Side-chain replacements in a minibinder against an NYN domain-containing protein

The target was an NYN domain-containing protein from Eubacteriales, possibly a single domain of it: MKKRKVYFVDICNTLADINSELSKMGYQTDVYPCLAPVEIYSEDLFRKAQPIWPCVSLVKKLSESHSIVYLTARDEKMREVTQEWLTAYSLPAGPVVHTNGQLKGSIALELIPAEWIGGAIEDSPQEIEGYRRTIAGIRLLIPDWPHNQGTQGFHIPVFEPEGESNYG

We started from this 73-residue minibinder: NRRYLNLEEVIEVVKLLVNYLVEPTPETKRAARRVLERIQGDPAMMAFVRQFLGPFLDEDEIDDLIDRILSDN

Predicted structure:
Amino acid sequence: MKKRKVYFVDICNTLADINSELSKMGYQTDVYPCLAPVEIYSEDLFRKAQPIWPCVSLVKKLSESHSIVYLTARDEKMREVTQEWLTAYSLPAGPVVHTNGQLKGSIALELIPAEWIGGAIEDSPQEIEGYRRTIAGIRLLIPDWPHNQGTQGFHIPVFEPEGESNYG
Amino acid sequence: NRRYLNLEEVIEVVKLLVNYLVEPTPETKRAARRVLERIQGDPAMMAFVRQFLGPFLDEDEIDDLIDRILSDN
């Protein structure tokens, strides 16, 4: 067997800046949960979302030593647009599991033994707490948004540091 | 082709295959065989399974795993 552990990676507001698009539509995005109606989460919205470059870069780097499994609360009907988006921005190849409202920490432990889990990247306070409660000692990387302040984990930047984007 | 992957089926399939991979017993083999036989004719689920196992096994190892599960060995 290969020795690579798995990182479970969130998509919305971790890799894809959905809240920026929702803000353009007039929705309040600095609180959790965002109260946008479910019909607003369309293929067009997901296609338009721009990458959160520091997080995208981190996941690309992690994929050099870890396997990537994407866990998303997006509706299963969004599988194609989600996979197209990941490909368009050169995210590492990996399976995409749609969670259907179930907690990601519970799904992760049902999918693989705890010993195979390297960590997770997640923006949602509820999912962060779920990971912490179900997977002892899990390494949690958290995109540092206003809506997840105070959550326990290693907070990572969501904006590129000045000057670093010039290296491509 | 709008083949979507049902979460409960994904979990069941992956869990039972990984259980056999970690602890190959007659019981884990029987459970893995049941799900593998069900999905053999489902290209989307088979592709997902191979993609999921790829971090842990190379293609030859995946082929060997499938053969062991399906055989009476």

Every structure and every change in binding described here came from prediction, not from measurement.

1. Our first mutant was Q51→E/D67→E. In the binder's third helix, Q51 lay against target G94 and P95 and hydrogen-bonded to the G94 backbone, while D67, in the fourth helix, had no lasting contact. Predicted binding was essentially unchanged, so we kept the starting design. E51 still touched P95 but lost the hydrogen bond, perhaps because a carboxylate cannot donate one as an amide can. E67 stayed clear of the target.

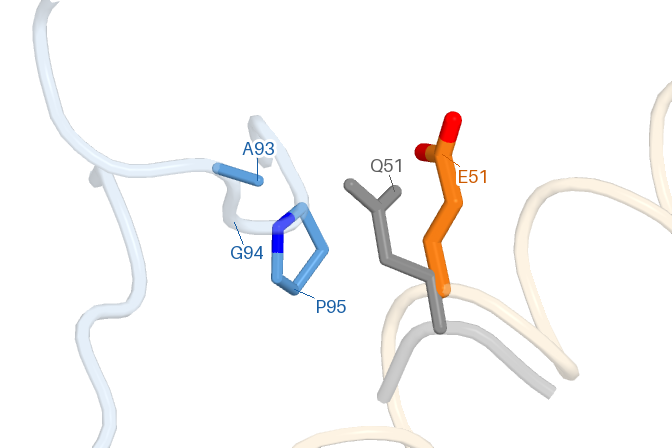
Q51→E beside target A93, G94 and P95, with the old side chain in gray, the new one in orange and the target's residues in blue. Throughout, dashed lines are the polar contacts of just the one model drawn; the discussion ignores those that don't recur across predictions.

2. Next came R2→S/L16→N, in the binder's opening loop and first helix. Neither old residue touched the target consistently. This mutant was predicted to bind far better and became the best design so far. The new residues made no lasting contacts either, and binder G54 even lost a backbone hydrogen bond to target K2. The contacts therefore did not explain the gain, and we could not assign it to either replacement.

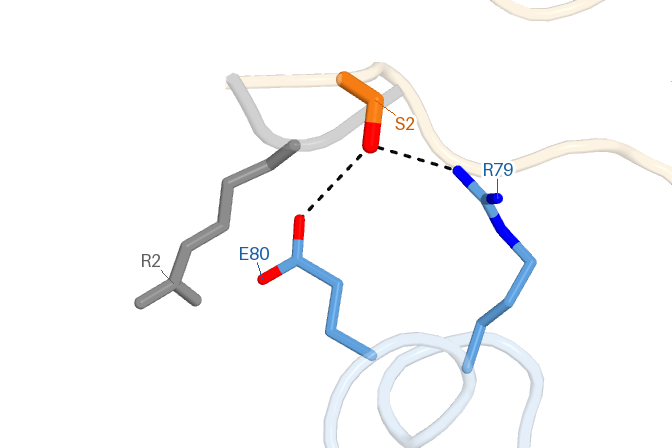
R2→S, shown with target R79 and E80.

3. With L7→I we come to a first-helix leucine that rested against target T99, N100, Q102 and I107. The replacement was computed to be unfavorable and was dropped. Isoleucine kept the other contacts but missed Q102, although binder K15 gained a salt bridge to target E110. Branching closer to the backbone may have made it a less complete fit in this background.

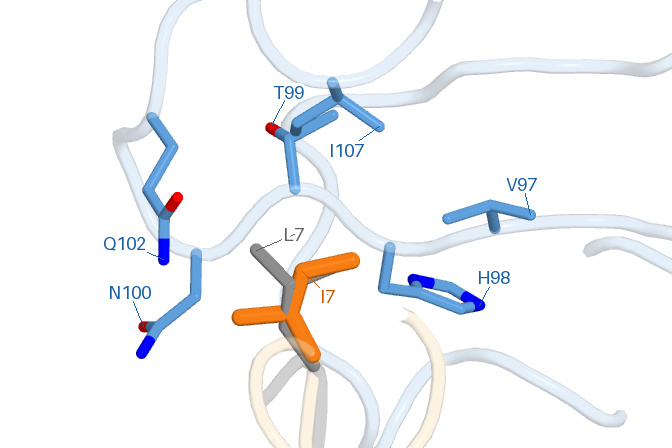
L7→I among target T99, N100, Q102 and I107.

4. F52→M changed a third-helix phenylalanine that sat among target V69, P95, L111 and I112. The modelled interface deteriorated sharply, and we kept the phenylalanine. Methionine reached only P95 and L111. It is hydrophobic too, but its slim, flexible chain probably could not fill the space as a broad ring did.

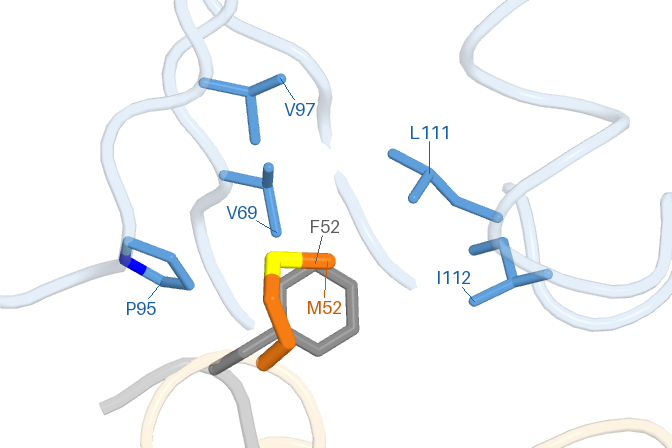
F52→M with target V69, P95, L111 and I112.

5. F52→Q put a polar amide at that same site, where the ring had touched target V69, P95, L111 and I112. Binding was predicted to be far worse, and the mutant was set aside with no reliable placement on the target. Taken with methionine, this suggested that the pocket needed bulk as well as nonpolar character, and glutamine offered too little of both.

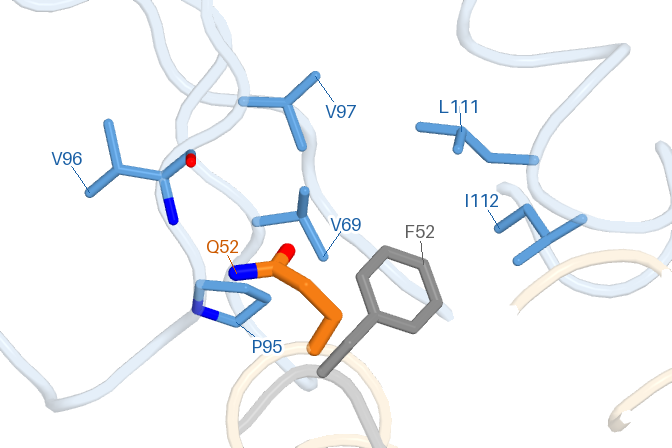
F52→Q, laid onto the earlier design's pose, near target V69, P95, L111 and I112.

6. Then we had L5→A/E8→N. The backbone of binder L5, in the opening loop, hydrogen-bonded to target E76, and E8, in the first helix, only grazed target Q102. The pair was computed to be strongly unfavorable and was discarded. No trustworthy binding position emerged. Alanine retains the same backbone groups, so the leucine side chain may have helped position the loop, but asparagine, a poor helix former, could equally have been responsible.

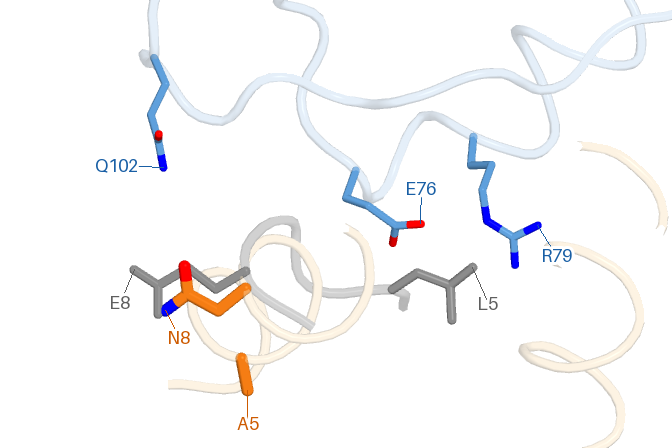
L5→A/E8→N, laid onto the earlier design's pose, with target E76, R79 and Q102.

7. In V22→Y/F56→S, both positions bordered target W116. Binder V22, in the first helix, also touched target P113. F56, in the third, touched target V6 and shared a backbone hydrogen bond with target K2. The mutant was predicted to bind far worse, could not be placed with confidence, and went no further. Tyrosine may have crowded the site, serine may have left a nonpolar patch uncovered, or both.

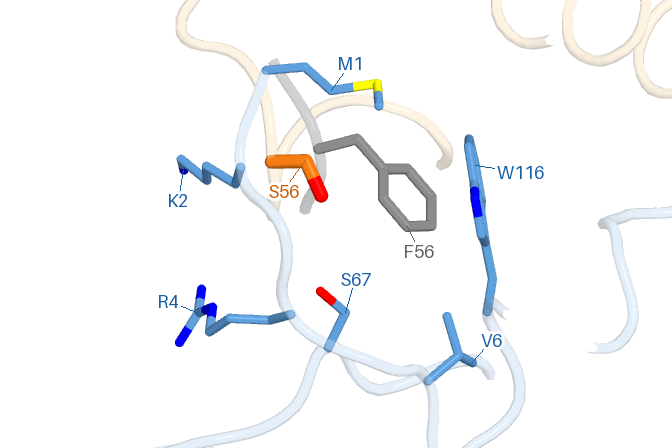
F56→S, laid onto the earlier design's pose, near target K2, V6 and W116.

8. I11→L/L21→Q altered the binder's first helix, where I11 lay against target I107 and E110, and L21 against target M1. Here the modelled interface deteriorated severely, leaving no dependable arrangement of the two proteins, and we took neither replacement. One changed a hydrophobic shape and the other put a polar group beside methionine. Either might have loosened the fit.

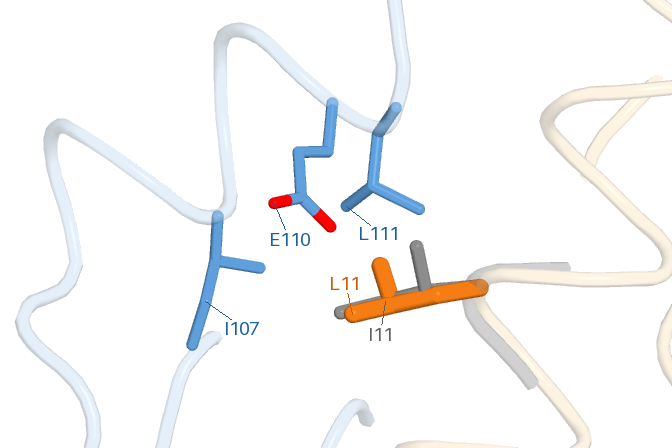
I11→L with target I107, E110 and L111.

9. P55→Q replaced a third-helix proline that leaned on target S67. This was computed to be favorable, and the mutant became the best design so far. Q55 hydrogen-bonded through its backbone to S67 and through its side chain to the backbone of target I68, and it touched target P95. Binder L5 also picked up target R79. Glutamine's long arm and amide tip probably suited the exposed backbone of this target strand, offering a hydrogen bond that proline's ring could not.

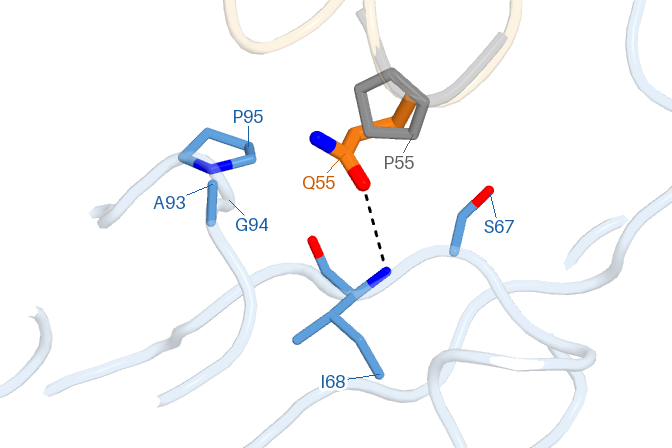
P55→Q alongside target S67, I68 and P95.

10. Back in the binder's opening loop, Y4→H exchanged a tyrosine that rested on target E76 and K77. The computed effect was about neutral, and tyrosine stayed. The smaller histidine ring kept E76 but lost K77, suggesting that the lysine contact contributed little.

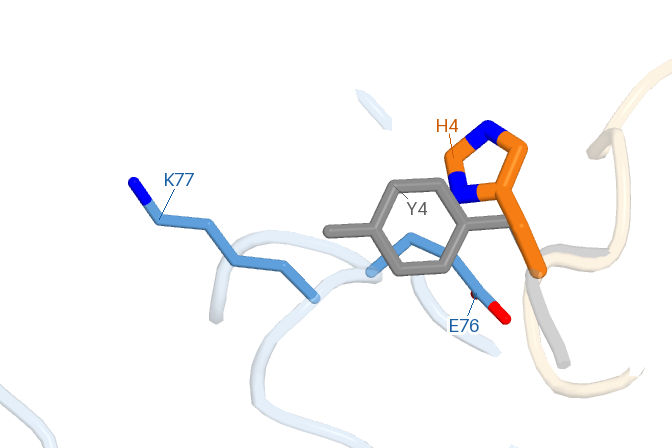
Y4→H next to target E76 and K77.

11. L7→I/L21→V concerned the first-helix leucines that touched, respectively, the target's T99, N100, Q102 and I107 patch and its M1. This mutant was predicted to bind about as well as the best design so far, which we retained. I7 again missed Q102, V21 still reached M1, and binder F56 gained target I112. The earlier cost of isoleucine may have been offset by valine or by the presence of Q55, so losing Q102 was not always decisive.

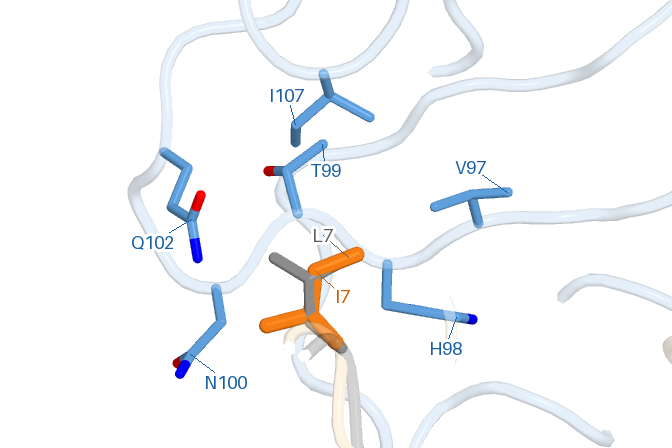
L7→I with target T99, N100, Q102 and I107.

12. Now consider N16→I/Q55→P. Binder N16 had no lasting contact, whereas Q55 hydrogen-bonded to target S67 and I68 and touched P95. The combination was computed to be very unfavorable and was rejected. Proline held on to S67 but lost I68 and P95. Binder L5 lost target R79 and binder E61 its hydrogen bond to the target's M1 backbone, though V22 regained target P113. Undoing the glutamine probably explained part of this. I16 stayed off the target, but together with the second mutant it hinted that a polar residue might be preferable there.

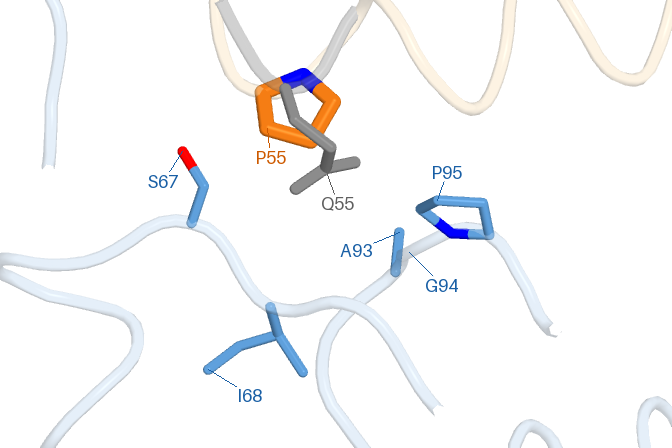
Q55→P beside target S67, I68 and P95.

13. In Y4→R/V18→W, the binder's loop tyrosine had touched target E76 and K77, and its first-helix valine target P113 and W116. The prediction was for far worse binding, so neither was kept. R4 touched only E76. W18 added target M1 and I112, and binder Q55 and F56 gained contacts too, but V22 lost target W116 and F52 lost target L111. The large ring may have displaced its neighbors, although arginine could have contributed. More contacts did not mean a better predicted fit.

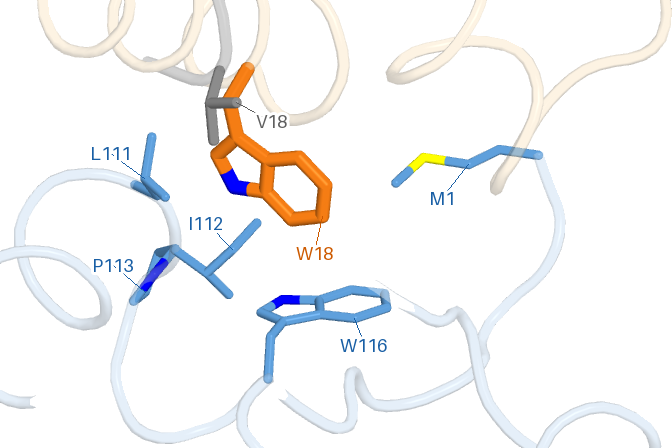
V18→W among target M1, I112, P113 and W116.

14. F48→M/F56→S removed two rings from the binder's third helix. F48 covered target P95 and V97, while F56 touched target V6 and W116 and bonded through its backbone to target K2. The modelled interface deteriorated greatly, with no credible docking position, and we kept both rings. Serine at 56 had now appeared in two strongly unfavorable mutants, which made it a suspect, though it was never tested alone.

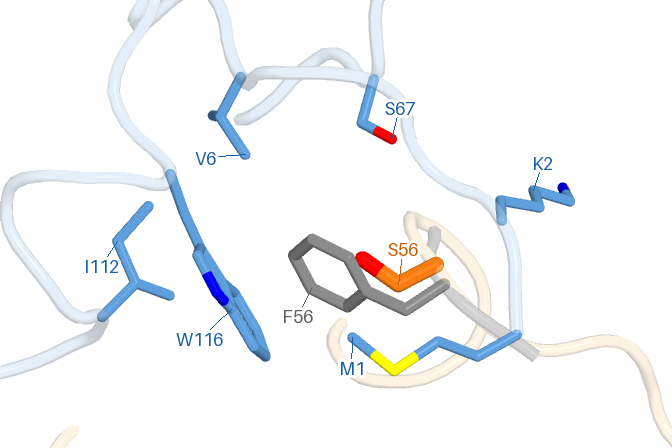
F56→S, laid onto the earlier design's pose, with target K2, V6 and W116.

15. V22→A/F56→L shrank two binder side chains that touched target W116, with F56 also reaching target V6 and bonding to the K2 backbone. This mutant was predicted to bind better, and we carried both replacements forward. A22 and L56 each kept W116, and L56 kept the backbone bond while losing V6. Binder V18 gained target I112, and L21 gained W116. Smaller, still nonpolar side chains may have let the helices settle around the tryptophan, but we could not divide the credit.

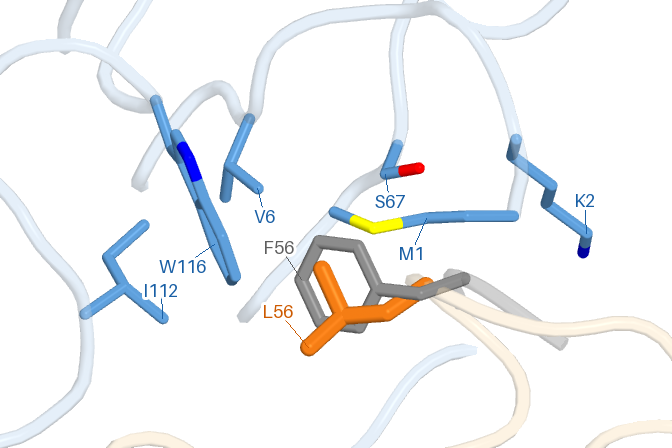
F56→L near target K2, V6, I112 and W116.

The best design overall carried R2→S/L16→N/V22→A/P55→Q/F56→L. It had a confidently modelled interface and was predicted to bind far better than the start. Its sequence was: NSRYLNLEEVIEVVKNLVNYLAEPTPETKRAARRVLERIQGDPAMMAFVRQFLGQLLDEDEIDDLIDRILSDN

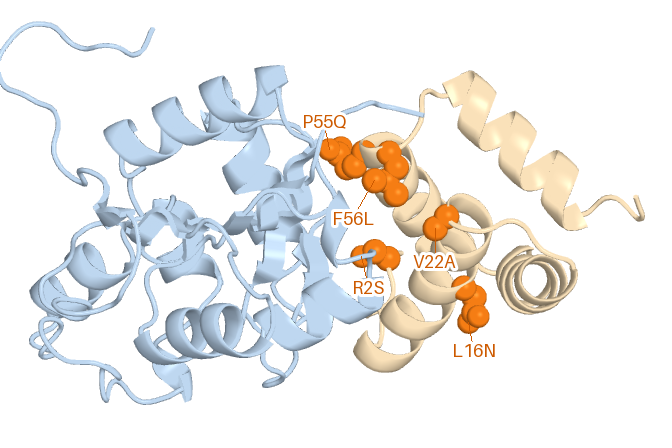
The whole final complex, with the target in pale blue, the binder in pale orange and the side chains that differ from the start as orange spheres.

So what did this target want? The predictions favored a largely hydrophobic face built from the binder's first and third helices. The clearest preference was for phenylalanine at 52, filling the pocket of target V69, P95, L111 and I112. Beside it, binder F48 covered target P95 and V97, while L7, I11 and V14 ran along the target from T99 to L111. Around target W116, the predictions favored small or medium nonpolar side chains at binder positions 18, 21, 22 and 56.

At the margins, they favored glutamine at binder 55, bonding to the target's strand backbone, and backbone hydrogen bonds from binder 5 and 56 to target E76 and K2 persisted in the best design. Binder positions 4 and 51 tolerated some change. The S2 and N16 pair was favored for reasons the contacts did not reveal. The predictions argued against slimmer or polar residues at 52 and proline at 55. More tentatively, since these came only in pairs, they argued against large rings at 18 or 22 and polar residues at 21 or 56.